# Designing a nanobody against a bacterial YCII-related domain-containing protein

Target, a bacterial YCII-related domain-containing protein: METTHVLYLATPPRPSFYMDATPEEYAVIEQHFAFLDGLRQQGKLVLAGPALDGAFGVAILKITDLDEARTIVATDPAVVTGLFTPSLHPLSLGPVTP

Starting nanobody, numbered sequentially along its chain: QVQLVESGGGLVQAGDSLRLSCAASGRRPIIYSLGWFRQAPGKERERVASINSMGGSTDYADSVKGRFTISRDNAKRTLYLQMNTLKPEDTAVYYCAALSILLQWYWGQGTQVTVSS

The predicted pose of the binder on its target:
């Protein structure tokens, strides 16, 4: 029912991106890492990492207001520059029952 | 596809300093962690120092804390290890290593550091 988290999927510009970034793209990625580290320090980042097949990066945000998440992700340098295409999905996470 | 080349090794006296450099060339995999490793004769390779891409946090083996400093210059694609107050126990081949965000390791060929008493 209620949103507990937001999934931030970040689609790179091409499937090979993680292996062949240009110097300009690499500089944006370093700013993107700083953006994620800032969220971690605020307690708003639960986990982040790439899909190992290169399809997208994943970040699970501890944010309950989807509009807040949209505003924050819009400031990600990778989104601002158009390097990543963001997709945001509200999640309701709870205990897994057998 | 990614090439790592170490330089700056040599023979020095105990108490001396050395600065190792590691230059990267070729493709630019997105890097999760950069580090220096060393291997003394008859011993396993051990991590000496590392720096993470997210947040830039550093980590050091206990045996080198306070004496060694890892740093990087992203514009030059170069990783450094400043080694101060060297001891004979620091004698080893020093390797530069990079771990990509897709968990692939890249290694240099190594540079010899020899510290005489």
């Amino acid at each position: 029912m209620e949103t507990t988290h937001v999934l931030y999927l970040a689609t790179p510009p091409r499937p090979s991106f993680y292996m062949d970034a240009t110097p300009e793209e690499y500089a944006v990625i370093e700013q993107h890492f700083a953006f994620l580290d800032g969220l971690r320090q605020q307690g708003k980042l639960v986990l982040a990492g790439p899909a190992l097949d290169g399809a997208f990066g994943v970040a699970i945000l501890k944010i309950t207001d989807l509009d807040e998440a949209r505003t924050i992700v819009a400031t990600d340098p990778a989104v601002v520059t158009g390097l990543f295409t963001p997709s945001l999905h509200p999640l309701s996470l709870g205990p897994v029952t057998p | 596809q990614v090439q790592l080349v170490e330089s700056g090794g040599g023979l020095v006296q105990a108490g001396d300093s050395l600065r190792l450099s590691c230059a990267a060339s070729g493709r630019r995999p997105i890097i999760y962690s950069l580090g220096w490793f060393r291997q003394a004769p008859g011993k396993e390779r051990e991590r000496v120092a590392s720096i993470n891409s997210m947040g830039g946090s550093t980590d050091y083996a206990d045996s080198v804390k306070g004496r060694f400093t890892i740093s990087r210059d992203n514009a030059k694609r170069t990783l450094y290890l400043q080694m101060n107050t060297l001891k004979p126990e620091d004698t080893a081949v020093y390797y530069c290593a990079a771990l990509s965000i897709l968990l692939q390791w890249y290694w240099g060929q190594g540079t010899q550091v020899t510290v005489s008493s």

All structures here were computed rather than measured, and every binding outcome is a prediction drawn from a modeled interface.

1. The first variant changed the binder's CDR1: R to K at position 27, R to S at 28 and P to G at 29. Predicted binding was severely impaired relative to the starting design, and no reliable pose emerged. The original R27 formed a salt bridge with target D20, while R28 lay against target P23 and Y26, and P29 against target M19. Shorter side chains and a flexible glycine may have loosened the loop.

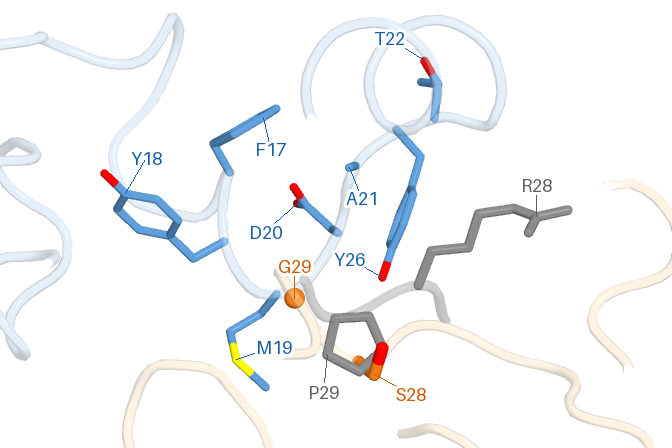
R to S at 28 and P to G at 29, overlaid on the earlier pose near target Y18, M19 and Y26, with old side chains gray, new ones orange and target residues blue. Each close-up shows one of several predicted models, with close polar atoms joined by dashes; a bond that most other predictions lack is treated as absent in the text.

2. This variant combined P to M at position 29 with L to I at 103 and Y to I at 106, both in CDR3. It was expected to bind far less tightly than the current lead, still the starting design. P29 and, faintly, Y106 had touched target M19, while L103 had met target L52. Losing proline's rigidity may have mattered, but the model gave no dependable placement to examine.

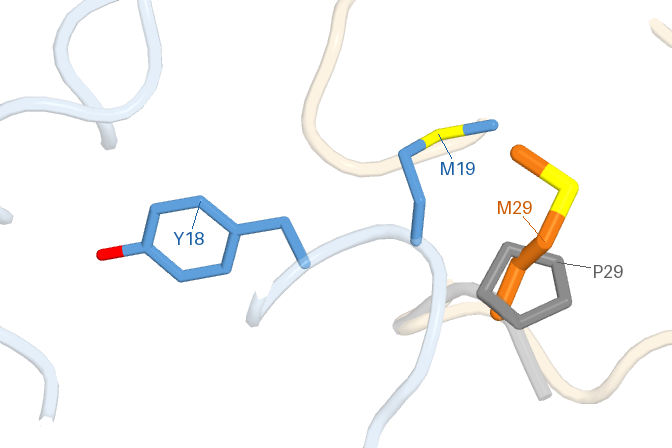
P to M at 29, beside target Y18 and M19.

3. With I to L at position 30, L to P at 103 and Y to F at 106, the design was a much weaker predicted binder, with an uncertain pose. Binder I30 had nestled among target F17, Y18, Y26, I29 and F33, and its backbone had hydrogen-bonded to that of Y18. Leucine branches differently and might fit this hydrophobic pocket poorly, although proline could also have distorted CDR3.

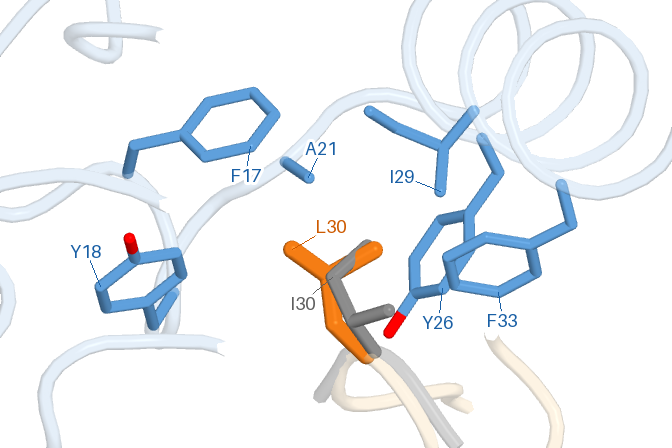
I to L at 30, among target F17, Y18, Y26, I29 and F33.

4. Changing R to V at position 27, R to S at 28 and I to P at 30 likely disfavored complex formation strongly. No convincing complex was modeled. Valine cannot form a salt bridge with target D20, and proline lacks a backbone NH, which could have disturbed the pairing with target Y18.

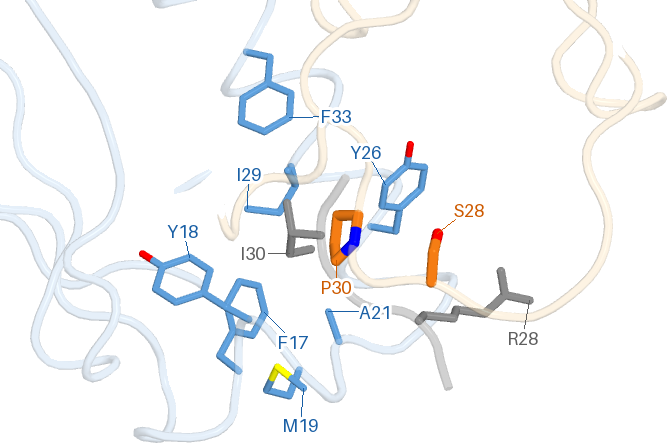
I to P at 30 and R to S at 28, near target Y18, Y26 and F33.

5. Under L to W at position 103, predicted binding was essentially preserved, and the lead stayed. Tryptophan found no stable partner in place of leucine's contact with target L52, and binder I101 lost touch with target F33. Both contacts therefore seemed dispensable.

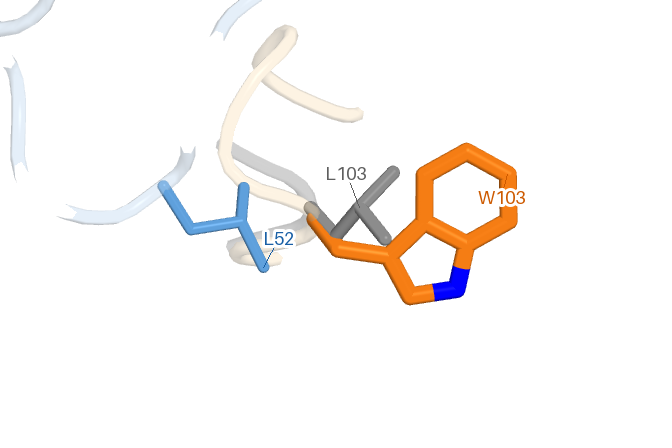
L to W at 103, with target L52.

6. The variant with L to R at position 103 was expected to bind more tightly and became the current lead. Arginine also gave up target L52 without gaining a lasting partner. A charged side chain may suit a solvent-facing position, but the contacts did not explain the gain.

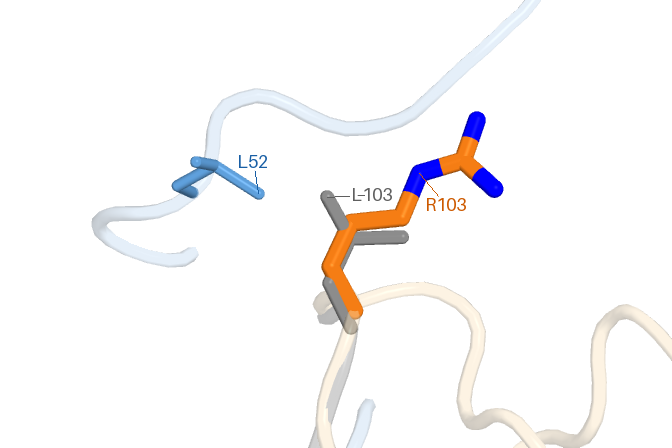
L to R at 103, with target L52.

7. Next door, L to R at position 102 gave a far weaker predicted binder than the new lead, without a trustworthy pose. Leucine had rested on target Y18, M19, P50 and L52. Burying a charge in such a nonpolar patch would plausibly be costly.

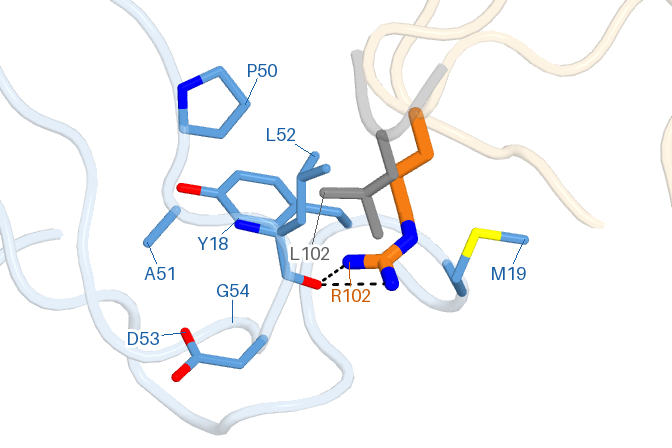
L to R at 102, near target Y18, M19, P50 and L52.

8. R to K at position 27, R to T at 28 and, in CDR2, G to E at 55 likely disfavored complex formation. K27 packed against target D20, which R27 only grazed in the current lead. T28 kept target Y26 but lost P23, and framework N74 lost its hydrogen bond to target E30. Like the glycine, E55 hardly met target D37, though their like charges may have repelled.

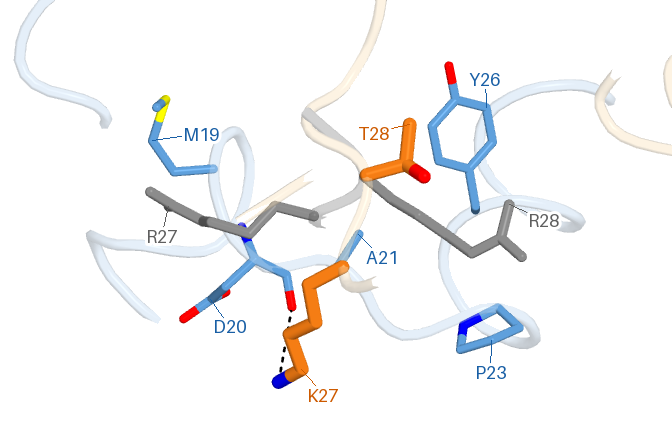
R to T at 28 and R to K at 27, near target D20, P23 and Y26.

9. With R to Y at position 27, R to M at 28 and I to W at 31, predicted binding was greatly impaired and the placement was unresolved. The backbone of I31 had hydrogen-bonded to target Y26, next to the packing of R28. A bulky tryptophan might have disturbed this arrangement, but it was not tested alone.

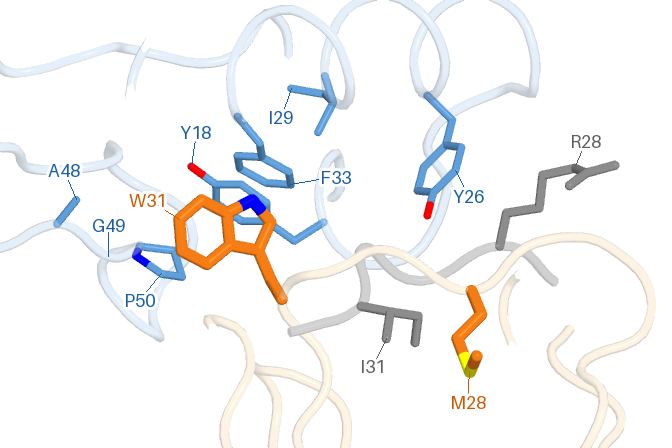
I to W at 31 and R to M at 28, near target Y18, Y26 and F33.

10. The variant with R to D at position 28, G to A at 55 and I to F at 101 was expected to bind much less tightly, and it lacked a credible pose. Aspartate offers little of arginine's reach toward target P23 and Y26. Phenylalanine may also have crowded the space where I101 met target Y18, F33 and P50.

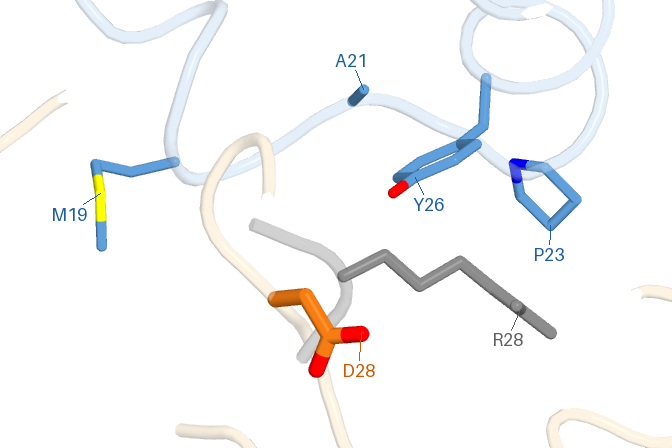
R to D at 28, overlaid on the earlier pose near target P23 and Y26.

11. L to N at position 102 made a much weaker predicted binder, again with no settled pose. Asparagine is uncharged and close to leucine in size, so the patch around target M19, P50 and L52 appeared to need nonpolar character.

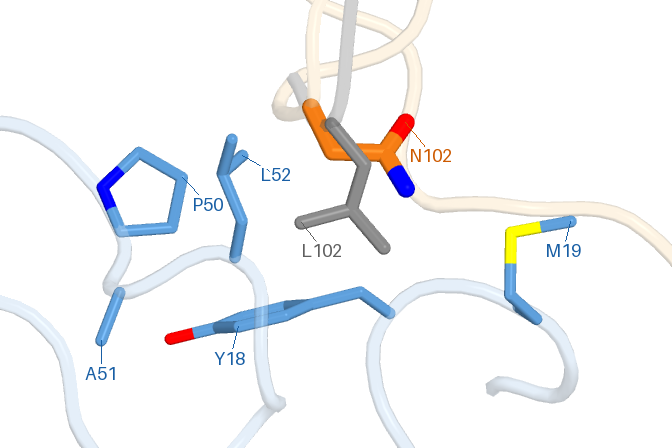
L to N at 102, near target Y18, M19, P50 and L52.

12. I to V at position 101 likely favored complex formation, and it joined R103 in the current lead. Valine kept the contacts with target Y18 and P50 while releasing F33. One carbon fewer may have eased a tight fit without sacrificing hydrophobicity.

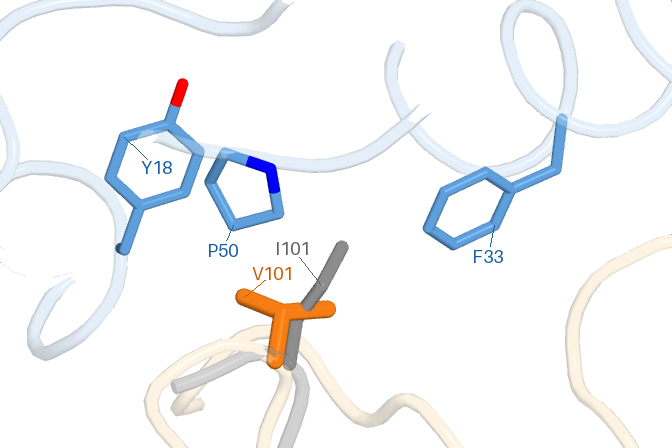
I to V at 101, with target Y18, F33 and P50.

13. Under I to L at position 31, predicted binding was sharply impaired, although the backbone hydrogen bond to target Y26 survived. Binder M54 gained target F33 but lost L36 and D37. Isoleucine's branching close to the backbone may have helped hold the neighboring loops in place.

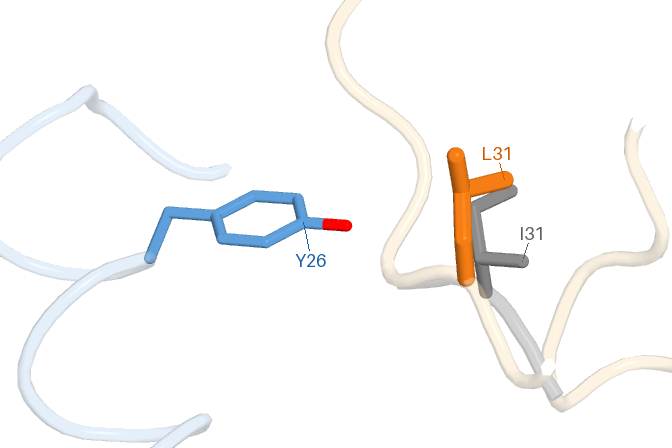
I to L at 31, beside target Y26.

14. The variant with P to R at position 29, G to Y at 55 and R to E at 103 was expected to bind far less tightly. R29 hydrogen-bonded to the backbone of target M19, while E103 remained unpartnered. Y55 reached target L36, D37, R40, L45 and A48, and its backbone hydrogen-bonded to R40. However, the binder shifted: R28 lost target P23, and I30 lost both target F33 and its backbone bond to Y18. The new contacts apparently could not repay the disruption of CDR1.

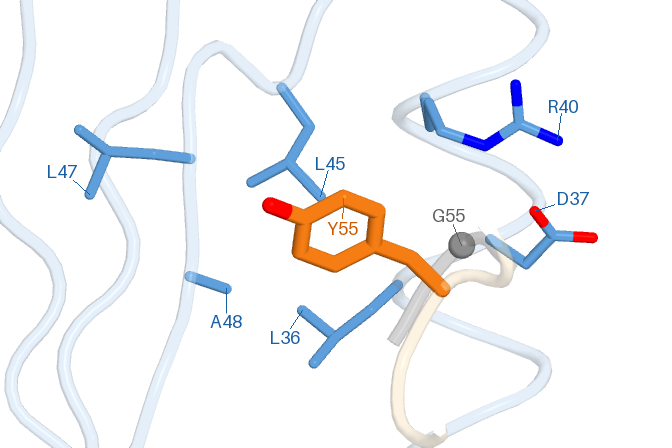
G to Y at 55, with the old binder overlaid on the new pose, near target L36, D37, R40 and L45.

15. R to I at position 28, G to T at 55 and, in CDR3, Q to K at 104 gave a predicted binder about as effective as the current lead, which was retained. T55 gained packing on target D37 and R40, and the backbone of P29 bonded to target Y26. Meanwhile, I28 lost target P23, N74 lost its bond to target E30, and K104 lacked glutamine's slight contact with target M19. Gains and losses may have canceled.

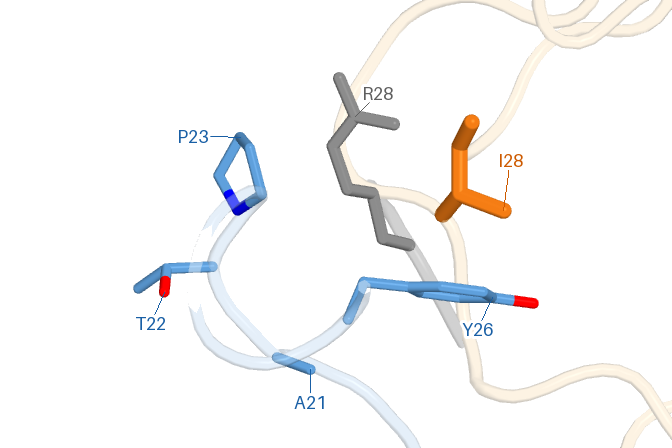
R to I at 28, near target P23 and Y26.

16. R to I at position 28 alone likely left complex formation about unaffected, and it was not kept. Isoleucine only brushed target M19, A21 and Y26. Its neighbors seemed to compensate, as R27 met target D20, I30 met target A21, and the P29 backbone bonded to target Y26.

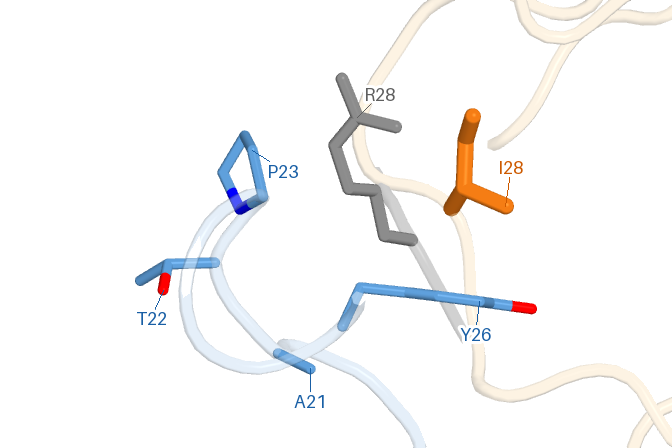
R to I at 28, near target A21, T22, P23 and Y26.

17. With L to S at position 102, predicted binding was heavily impaired and no firm pose was found. Small, polar serine presumably could not cover target Y18, M19, P50 and L52. Like arginine and asparagine, it removed leucine's hydrophobic surface.

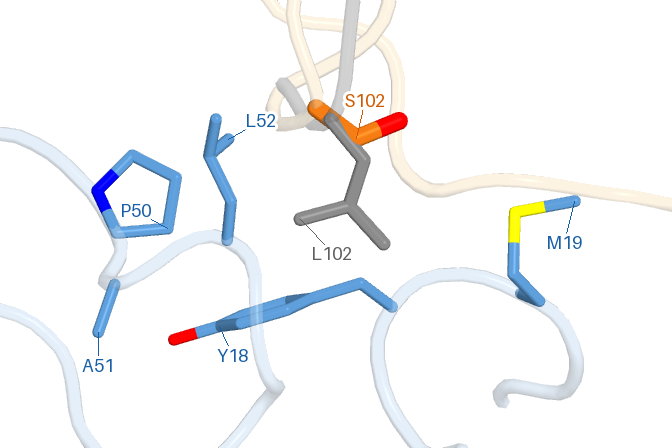
L to S at 102, near target Y18, M19, P50 and L52.

18. The variant with G to T at position 55, G to K at 56 and Q to E at 104 was expected to bind more tightly and became the current lead. T55 packed against target D37 and R40, and M54 gained target F33. Where G56 had no partner, K56 formed a salt bridge with target E30, as did framework R72, while N74 lost its packing there. E104, like glutamine, only skimmed target M19. Since T55 had appeared in variant 15 without a net gain, the salt bridges were a plausible explanation, though no change was isolated.

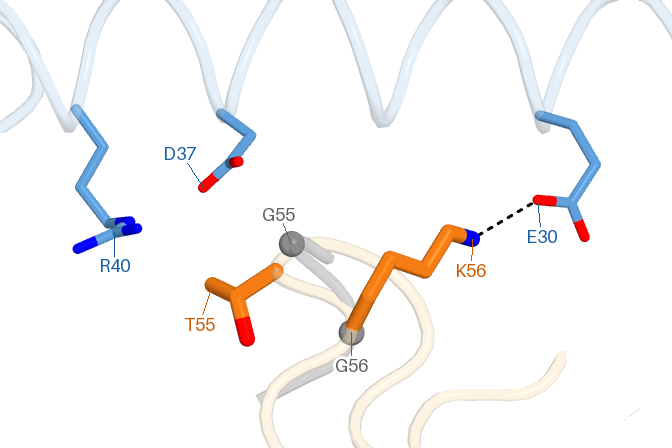
G to T at 55 and G to K at 56, with target E30, D37 and R40.

Variant 18 was the best design overall, carrying T55, K56, V101, R103 and E104. Its modeled interface was confident, and its predicted binding was far better than that of the start.

Final design: QVQLVESGGGLVQAGDSLRLSCAASGRRPIIYSLGWFRQAPGKERERVASINSMTKSTDYADSVKGRFTISRDNAKRTLYLQMNTLKPEDTAVYYCAALSVLREWYWGQGTQVTVSS

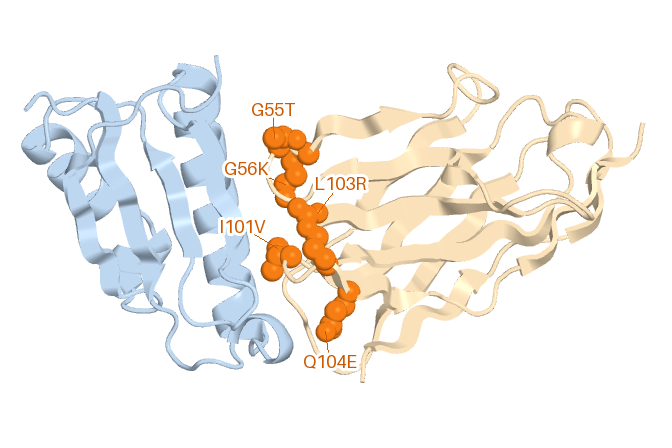
The final complex, with the target pale blue, the binder pale orange and side chains that differ from the start as orange spheres.

The predictions favored two hydrophobic anchors on the binder. One was I30, set among target F17, Y18, Y26, I29 and F33 and held by a backbone bond to Y18. The other was L102 on target Y18, M19, P50 and L52, supported by a compact valine at 101. They also favored keeping I31, whose backbone bonded to target Y26, while position 28 accepted arginine or isoleucine.

Along the target's helix, the favored design placed binder S53 and M54 against F33, with M54 extending to L36 and D37, and a modest threonine at 55 against D37 and R40. Positive side chains at binder positions 56 and 72 paired with target E30. Arginine was preferred at 103 despite having no steady contact. The models argued against polar or charged residues at 102, leucine at 31, replacing several CDR1 residues at once, and adding contacts at the expense of the I30 anchor.